Client: Which surface does this minibinder cover? The target is the 3-methylcrotonyl-CoA carboxylase alpha subunit from Desulfoluna.

Target sequence: MDYRCKTGDTETTLTCTTHKDGFSTEMDGTPYSVSAVPVDETKLHLCINGRGLLAHVEAIEGGKRVTIGGISMDVLDADRLAHTPSAPDELPGDVTPPMPSVVVAVLVAPGDHVDKGTPLVTLSAMKMETTLAAPFDAMVSAINTNPGDQVMPGEILVSIEPKGQEEEKTGTGG

Starting binder: SSISSEMAAFIALKKYLKQGVMTDEQLEKFFKSLIEEEDDEEAEEAEKEFDEAVKNGEGNEYLLKFLAKDN

This is the structural model for those sequences.
């Protein structure tokens, strides 16, 4: 069974045979037998070809956040990116409502550059207006909602791309 | 189906080692956690091999091979 995963800009396909306590796979021509035993809610004892290590794994939008040896990496389920008929896979920077809300206003347009904290969307819920702001410096890639829309947690209202793709081309350096 | 926690952890570990994002200190700490489950004799031998690999700039590659060996 194939699992498509995304780590940073790299997509990896894990072809594995699932067992009751783990899986077997081959990566880069090397066979691995992997199993795990939960230690607590977010920690597991991972066993790779008979060698144990402790990993911290927490669920995040679209995948898992793995911490091993004090180093963290997000492993996203790339199949959600390629196969999401009703809710696209969460990309870094997708903006979603925290609760069932009505969109009051959309404050940005596709192609806009925004700084961290820039208001993107104003929502109304339970007689309160809430403003969703950019979680980091970004460019708006898509607007998926309109004023007056009723939206639920898990619906992507605004798609943004983190700065760091192409350099910001200075008008002086064309 | 969704990627499991053990699959995610395996992929993350492989990527750390292939990208070489760990410093020598991080590699050593991580390697020592791996060999804690070995007996003292095997741990000592593995440590000597690991130290030589790091000295040659091959610490990440050694760990990838170490994980690939059936224990």
């Amino acid at each position: 069974m194939d699992y498509r995963c995304k780590t940073g800009d790299t997509e990896t396909t894990l072809t594995c045979t699932t067992h009751k306590d783990g899986f077997s796979t081959e990566m880069d021509g090397t066979p691995y037998s992997v199993s795990a035993v939960p230690v607590d809610e977010t920690k597991l004892h991972l066993c790779i070809n008979g060698r144990g290590l402790l990993a911290h794994v927490e669920a995040i939008e679209g995948g898992k956040r793995v911490t091993i040896g004090g180093i963290s990496m997000d492993v996203l389920d790339a199949d959600r990116l390629a196969h999401t008929p009703s809710a696209p896979d969460e990309l870094p920077g997708d903006v979603t409502p925290p609760m069932p809300s009505v969109v009051v206003a959309v404050l940005v347009a596709p192609g806009d550059h925004v700084d961290k904290g820039t208001p993107l969307v104003t929502l109304s819920a339970m007689k309160m207006e809430t403003t969703l702001a950019a979680p980091f410096d970004a460019m708006v890639s898509a607007i998926n909602t309109n004023p007056g829309d009723q939206v639920m947690p898990g619906e992507i209202l605004v798609s943004i791309e983190p700065k760091g793709q192409e350099e910001e081309k200075t008008g002086t350096g064309g | 189906s969704s990627i499991s926690s053990e699959m995610a952890a395996f992929i993350a570990l492989k990527k750390y080692l292939k990208q070489g994002v760990m410093t020598d200190e991080q590699l050593e700490k991580f390697f020592k956690s791996l060999i804690e489950e070995e007996d003292d004799e095997e741990a000592e031998e593995a440590e000597k091999e690991f130290d030589e690999a790091v000295k040659n700039g091959e610490g990440n590659e050694y760990l990838l091979k170490f994980l690939a060996k059936d224990n």

Consultant: It covers a largely hydrophobic face built from strands. The binder's first helix lies along it, while the second helix and the tail reach the region around the target's Arg51 and Leu53. All structures and binding outcomes here are model predictions, not measurements.

Client: What does M7E do to the binder?

Consultant: The modelled interaction stays about the same. In the first helix, Met7 rests against the target's Tyr3, Leu14, Cys16 and Phe23. Glutamate loses Cys16 but hydrogen-bonds to Tyr3, which may compensate. We keep the starting design as the template, the best so far, on which each mutant is built.

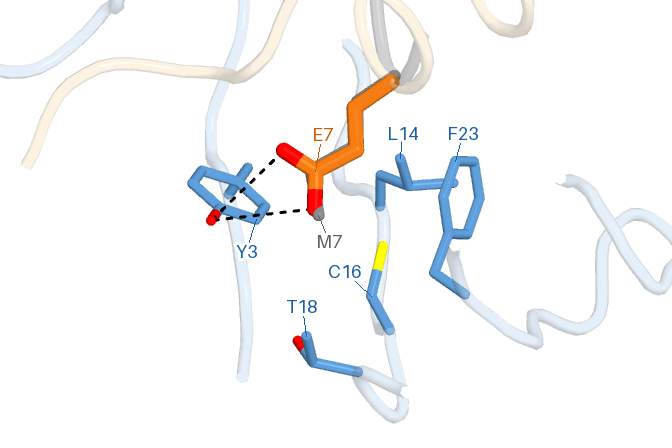
M7E (old side chain gray, new orange) beside the target's Tyr3, Leu14, Cys16 and Phe23 (blue). The close-ups each come from a single predicted structure, whose polar contacts are dashed; the text goes by what most predictions agree on, which may be fewer bonds.

Client: And K15A, further along that helix?

Consultant: The calculation has no real preference. Lys15 hydrogen-bonds to the target's Thr7 and Thr10, whereas alanine only retains the packing against Thr7 and Met73. Those bonds seem to add little, and the template stays.

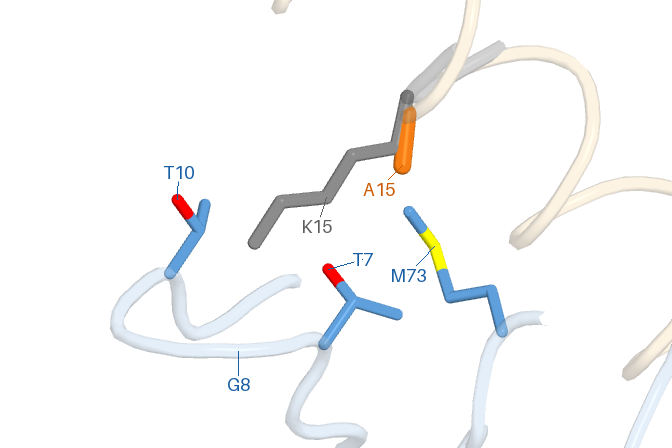
K15A with the target's Thr7, Thr10 and Met73.

Client: What about S5A with D70Q?

Consultant: That leaves the modelled interaction level. Alanine meets the target's Val57 just as serine does, and position 70, in the binder's tail, only skims the surface with either residue. Neither is kept.

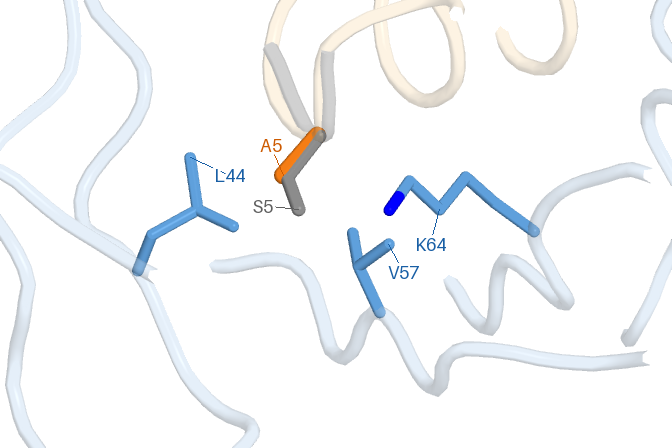
S5A near the target's Leu44, Val57 and Lys64.

Client: How does K15Q plus F66W fare?

Consultant: It is neither favored nor disfavored by the calculation. Glutamine trades lysine's hydrogen bonds for one to the target's Thr12. In the fourth helix, tryptophan repeats phenylalanine's packing and backbone bond with the target's Arg51, so the larger ring finds no new partner.

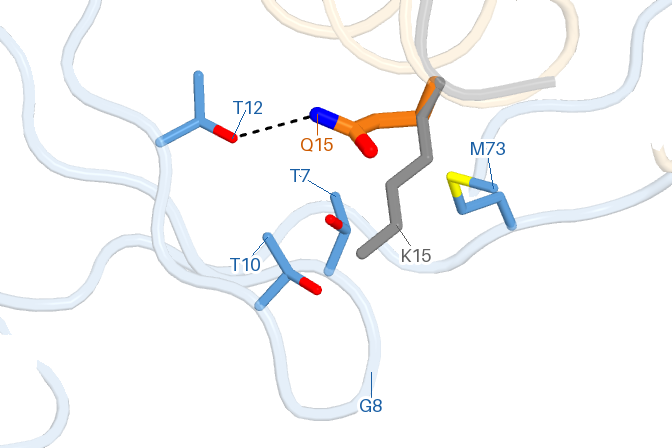
K15Q among the target's Thr7, Thr10, Thr12 and Met73.

Client: Suppose we combine E6A and L13F?

Consultant: The modelled interaction hardly moves. Alanine gives up Glu6's packing on the target's Phe23. Phe13 reaches the target's Leu53 and Ile68, which leucine only grazes, but the binder's Phe30 loses Leu53. Gains and losses may cancel.

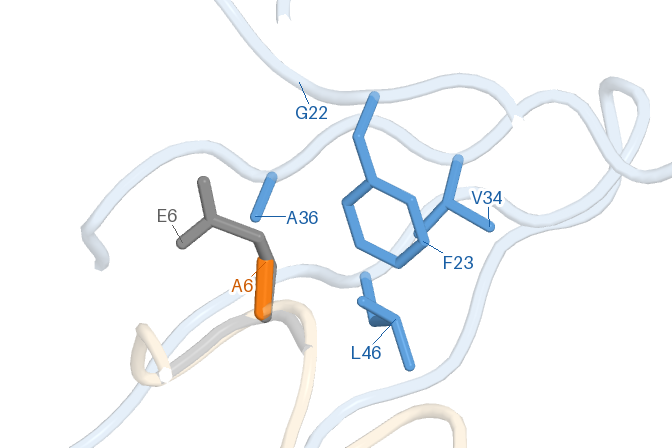
E6A facing the target's Phe23, Val34, Ala36 and Leu46.

Client: What happens with F10R and E37G?

Consultant: The calculation rates this mutant about level with the template. Phe10 sits in a hydrophobic patch that includes the target's Leu14, Phe23, Met27, Tyr32 and Ile48, and arginine retains only Phe23. Glycine removes a loop's hydrogen bond to the target's His45. Small gains appear near the binder's N-terminus, but the contacts don't explain why such losses are tolerated.

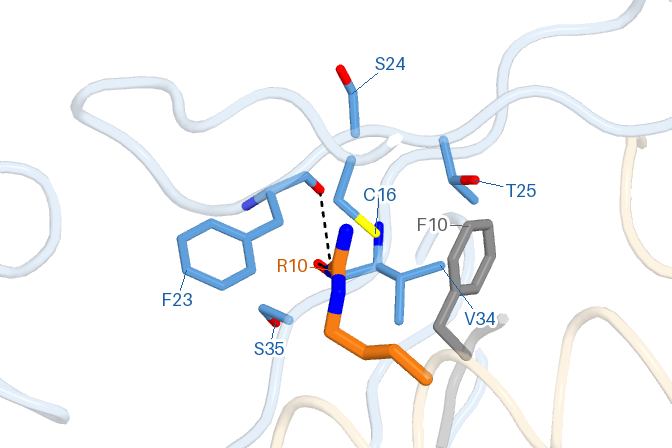
F10R, with the old binder overlaid on the new pose, near the target's Phe23, Thr25 and Val34.

Client: And S33N, in the second helix?

Consultant: There is no appreciable change in the modelled interaction. Serine brushes the target's Gly52 and asparagine brushes Gly69, neither making a firm contact. The template is still the starting design.

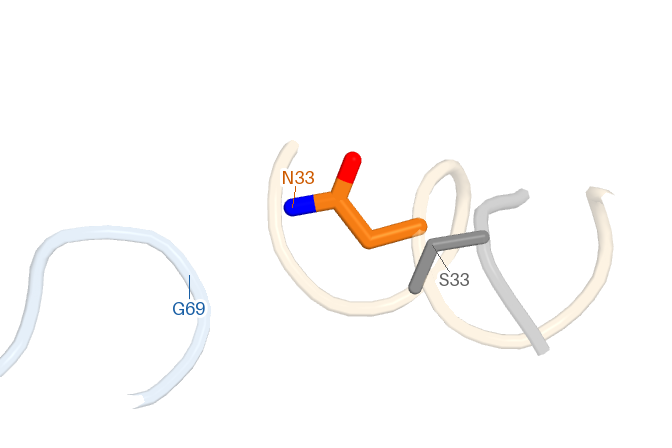
S33N near the target's Gly69.

Client: How about S5E with E38Y?

Consultant: The calculation is indifferent. Glu5 keeps serine's contact with the target's Val57. Tyrosine removes the salt bridge from the binder's loop residue Glu38 to the target's Arg51, suggesting that this charge pair is dispensable, at least in this combination.

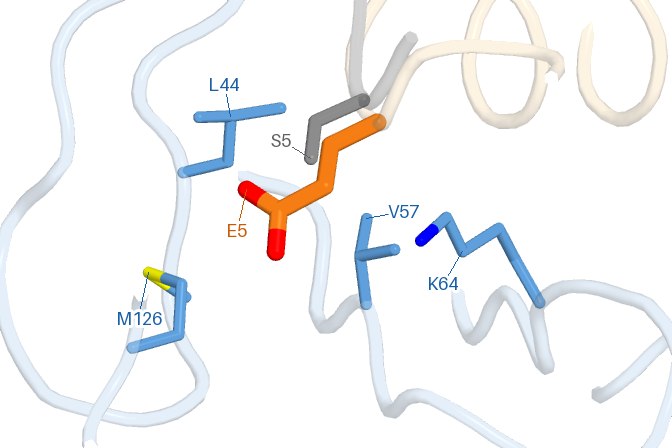
S5E, with the old binder superposed on the new pose, beside the target's Leu44, Val57 and Lys64.

Client: What comes of S2N and E6P?

Consultant: The modelled interaction gets stronger. Position 6 leaves the target's Phe23 and, as proline, settles against Ala36 and Leu44. The binder's Ser4 and Ser5 gain hydrogen bonds to the target's Asn146 and Asp149, respectively, though its Lys15 loses the one to Thr10. Proline suits the beginning of a helix and may position these neighbors. Asn2 makes only glancing contact, but the replacements aren't tested separately. Both enter the template.

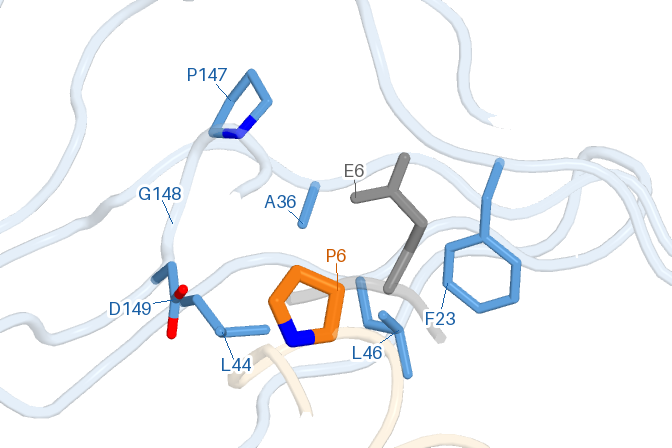
E6P with the target's Phe23, Ala36, Leu44 and Asp149.

Client: What does S33Q do on that template?

Consultant: It is favored by the calculation. Where serine hardly reaches the surface, glutamine lies against the target's Leu53 and hydrogen-bonds to the backbone of Leu54. The binder's Ser5 also gains a bond to the target's Gln150. Asparagine offers the same amide without benefit on the earlier template, so the extra length probably matters. Gln33 is carried forward.

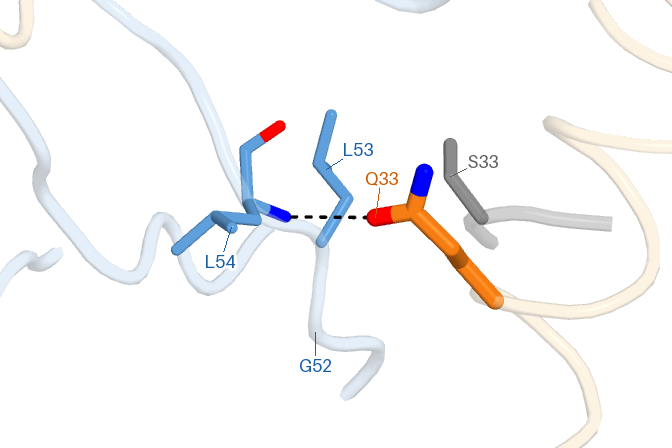
S33Q alongside the target's Gly52, Leu53 and Leu54.

Client: And I3F, in the opening loop?

Consultant: The modelled interaction gets weaker. Ile3 contacts the target's Tyr3, Cys5 and Asp77, with a backbone hydrogen bond to Asp77. Phenylalanine also reaches Lys64, Val75 and Leu76, but that bond disappears, as does the one from the binder's Ser5 to the target's Gln150. The bulky ring may push the loop out of position. Ile3 stays.

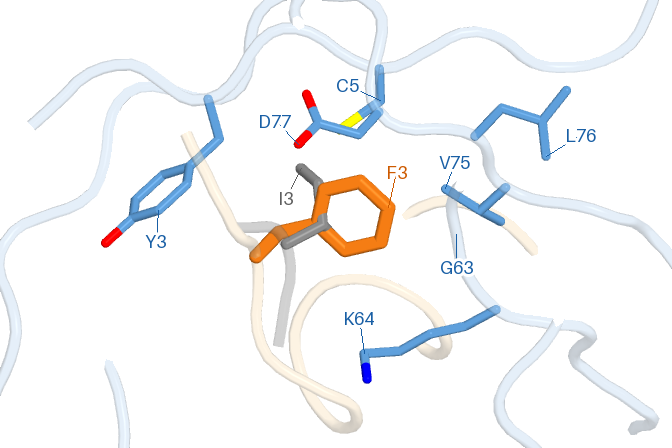
I3F amid the target's Tyr3, Cys5, Lys64, Val75 and Asp77.

Client: What about S5P together with K15N?

Consultant: The calculation disfavors that pair. Proline, lacking both a hydroxyl and a backbone NH, loses Ser5's bonds to the target's Asp149 and Gln150, and the binder's Ser4 lets go of Asn146. Asn15 keeps a bond to the target's Thr7, though not to its backbone. I suspect the proline, without a mutant to isolate it. Alanine and glutamate are tolerated at position 5, but on a template that lacks this network. Neither replacement is kept.

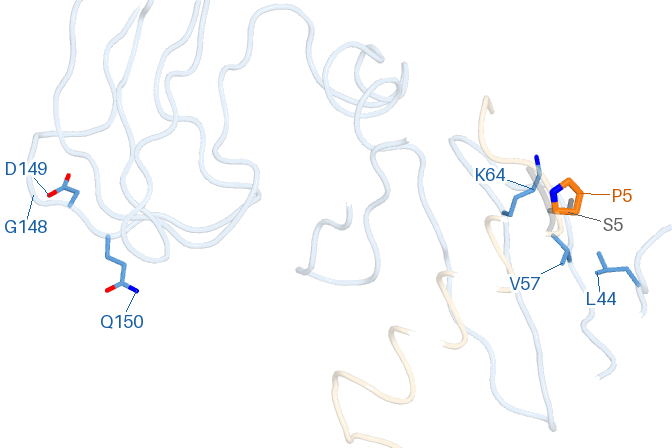
S5P near the target's Val57, Lys64, Asp149 and Gln150.

Client: How do Y16H and K69V compare with the template?

Consultant: The modelled interaction is much the same. In the first helix, Tyr16 hydrogen-bonds to the target's backbone at Ile71, Ser72 and Met73, while histidine merely rests against Ile71 and Met73. In the tail, Val69 preserves the bond to the target's Arg51, which uses the binder's backbone. The template is unchanged.

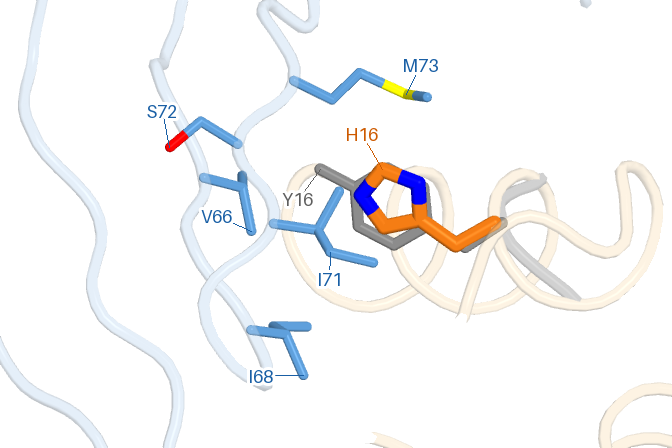
Y16H beside the target's Ile71, Ser72 and Met73.

Client: And K14I with F30I?

Consultant: This mutant is favored by the calculation. Ile14 loses lysine's hydrogen bond to the target's Tyr32 but stays against Met27 and Tyr32, nonpolar surfaces that may suit an uncharged side chain. In the second helix, Ile30 keeps the target's Ile68 and releases Leu53, while the binder's Leu13 gains Ile68. The binder's Lys15 switches from the target's Thr7 to Thr12, and its Ser5 loses a bond to Gln150. Better hydrophobic fit is plausible, though neither replacement can be credited alone. Both join the template.

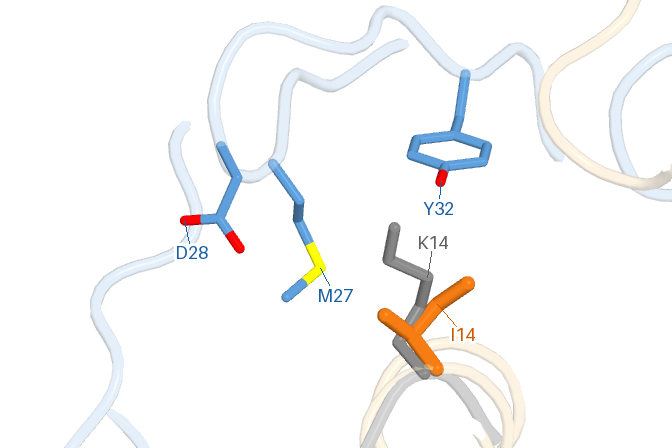
K14I with the target's Met27, Asp28 and Tyr32.

Client: What does K15I do now?

Consultant: The modelled interaction holds steady. Isoleucine keeps lysine's contact with the target's Met73 and forfeits the bond to Thr12. As with alanine, polar contacts here look optional. Lys15 remains.

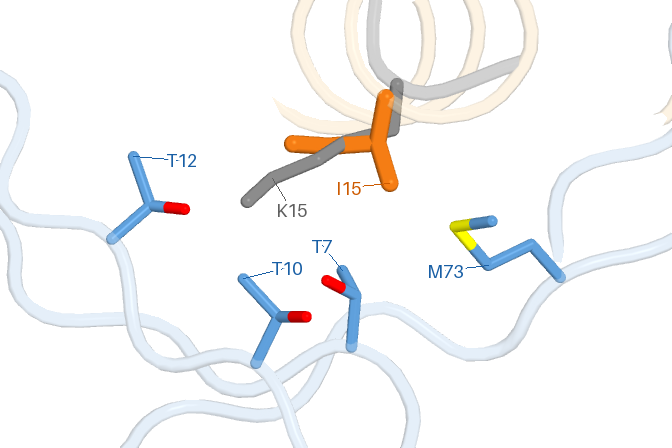
K15I near the target's Thr7, Thr12 and Met73.

Client: And Y16L?

Consultant: The calculation shows no clear preference. Leucine still covers the target's Ile71 and Met73 but makes none of tyrosine's hydrogen bonds, and the binder's tail loses bonds to the target's Asn49. Together with the histidine result, this suggests that packing is enough here. Tyr16 stays.

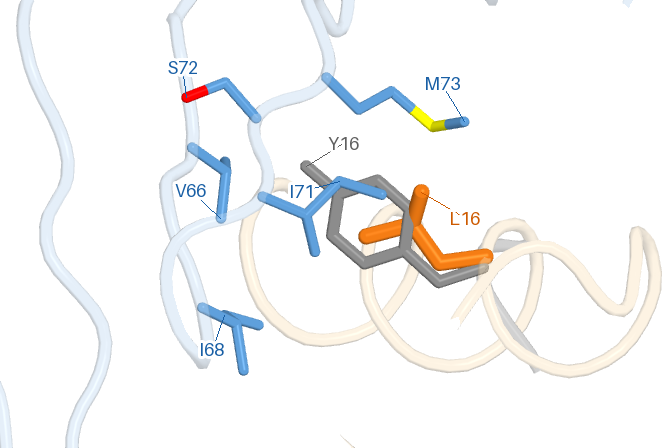
Y16L against the target's Val66, Ile71, Ser72 and Met73.

Client: What about Q19R?

Consultant: The modelled interaction is essentially unchanged. Both side chains only graze the target's Met73 from the first helix, so the added charge finds no partner. The binder's Tyr16 loses its bond to the backbone of the target's Val66 at no evident cost. The replacement is not kept.

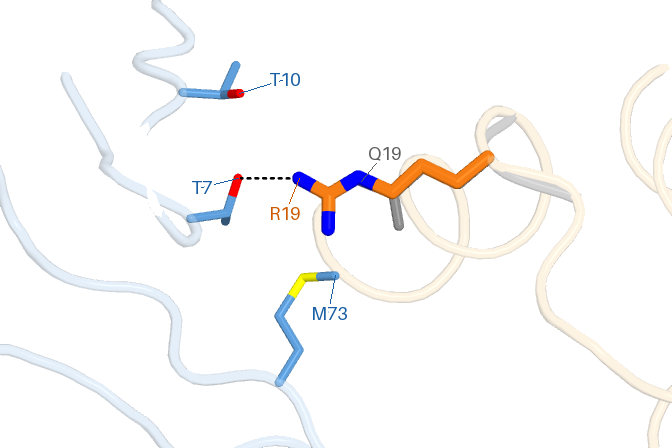
Q19R near the target's Thr7, Thr10 and Met73.

Client: Which design is best overall?

Consultant: The template carrying S2N, E6P, K14I, F30I and S33Q. The calculation favors it over the start by a wide margin, and its interface is predicted with confidence.

Final binder: SNISSPMAAFIALIKYLKQGVMTDEQLEKIFKQLIEEEDDEEAEEAEKEFDEAVKNGEGNEYLLKFLAKDN

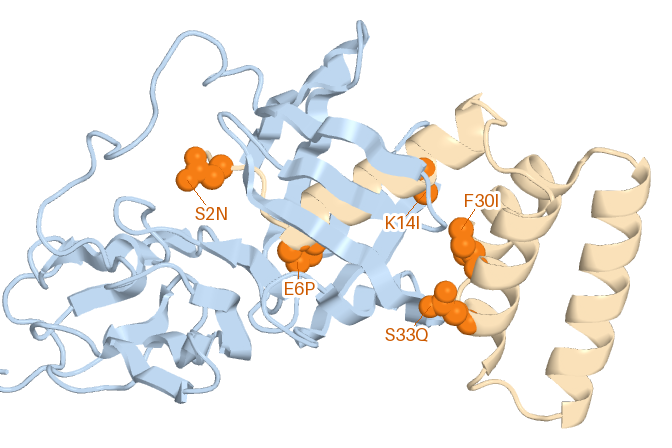
The final complex, with the target pale blue, the binder pale orange and side chains that differ from the start as orange spheres.

Client: So what does this target want from a binder?

Consultant: The predictions favor a helix laying nonpolar side chains across its strands. In the final binder, Met7, Phe10, Ile11 and Leu13 fill that role, with small alanines at 8, 9 and 12, although polar replacements at 7 and 10 are tolerated.

At the helix's beginning, they favor Ile3 and Pro6, the latter introduced with Asn2, while Ser4 and Ser5 hydrogen-bond to the target's Asn146, Asp149 and Gln150. Further along, they favor the isoleucine pair at 14 and 30, against the target's Met27, Tyr32 and Ile68, and a glutamine at 33 long enough to reach the backbone of the target's Leu54.

Binder positions 15, 16 and 19 are permissive, and the tail holds the target's Asn49 and Arg51 largely through its backbone. Avoid a bulky ring at 3 and, more tentatively, proline at 5. Both come with lost hydrogen bonds near the binder's N-terminus and a weaker predicted interaction.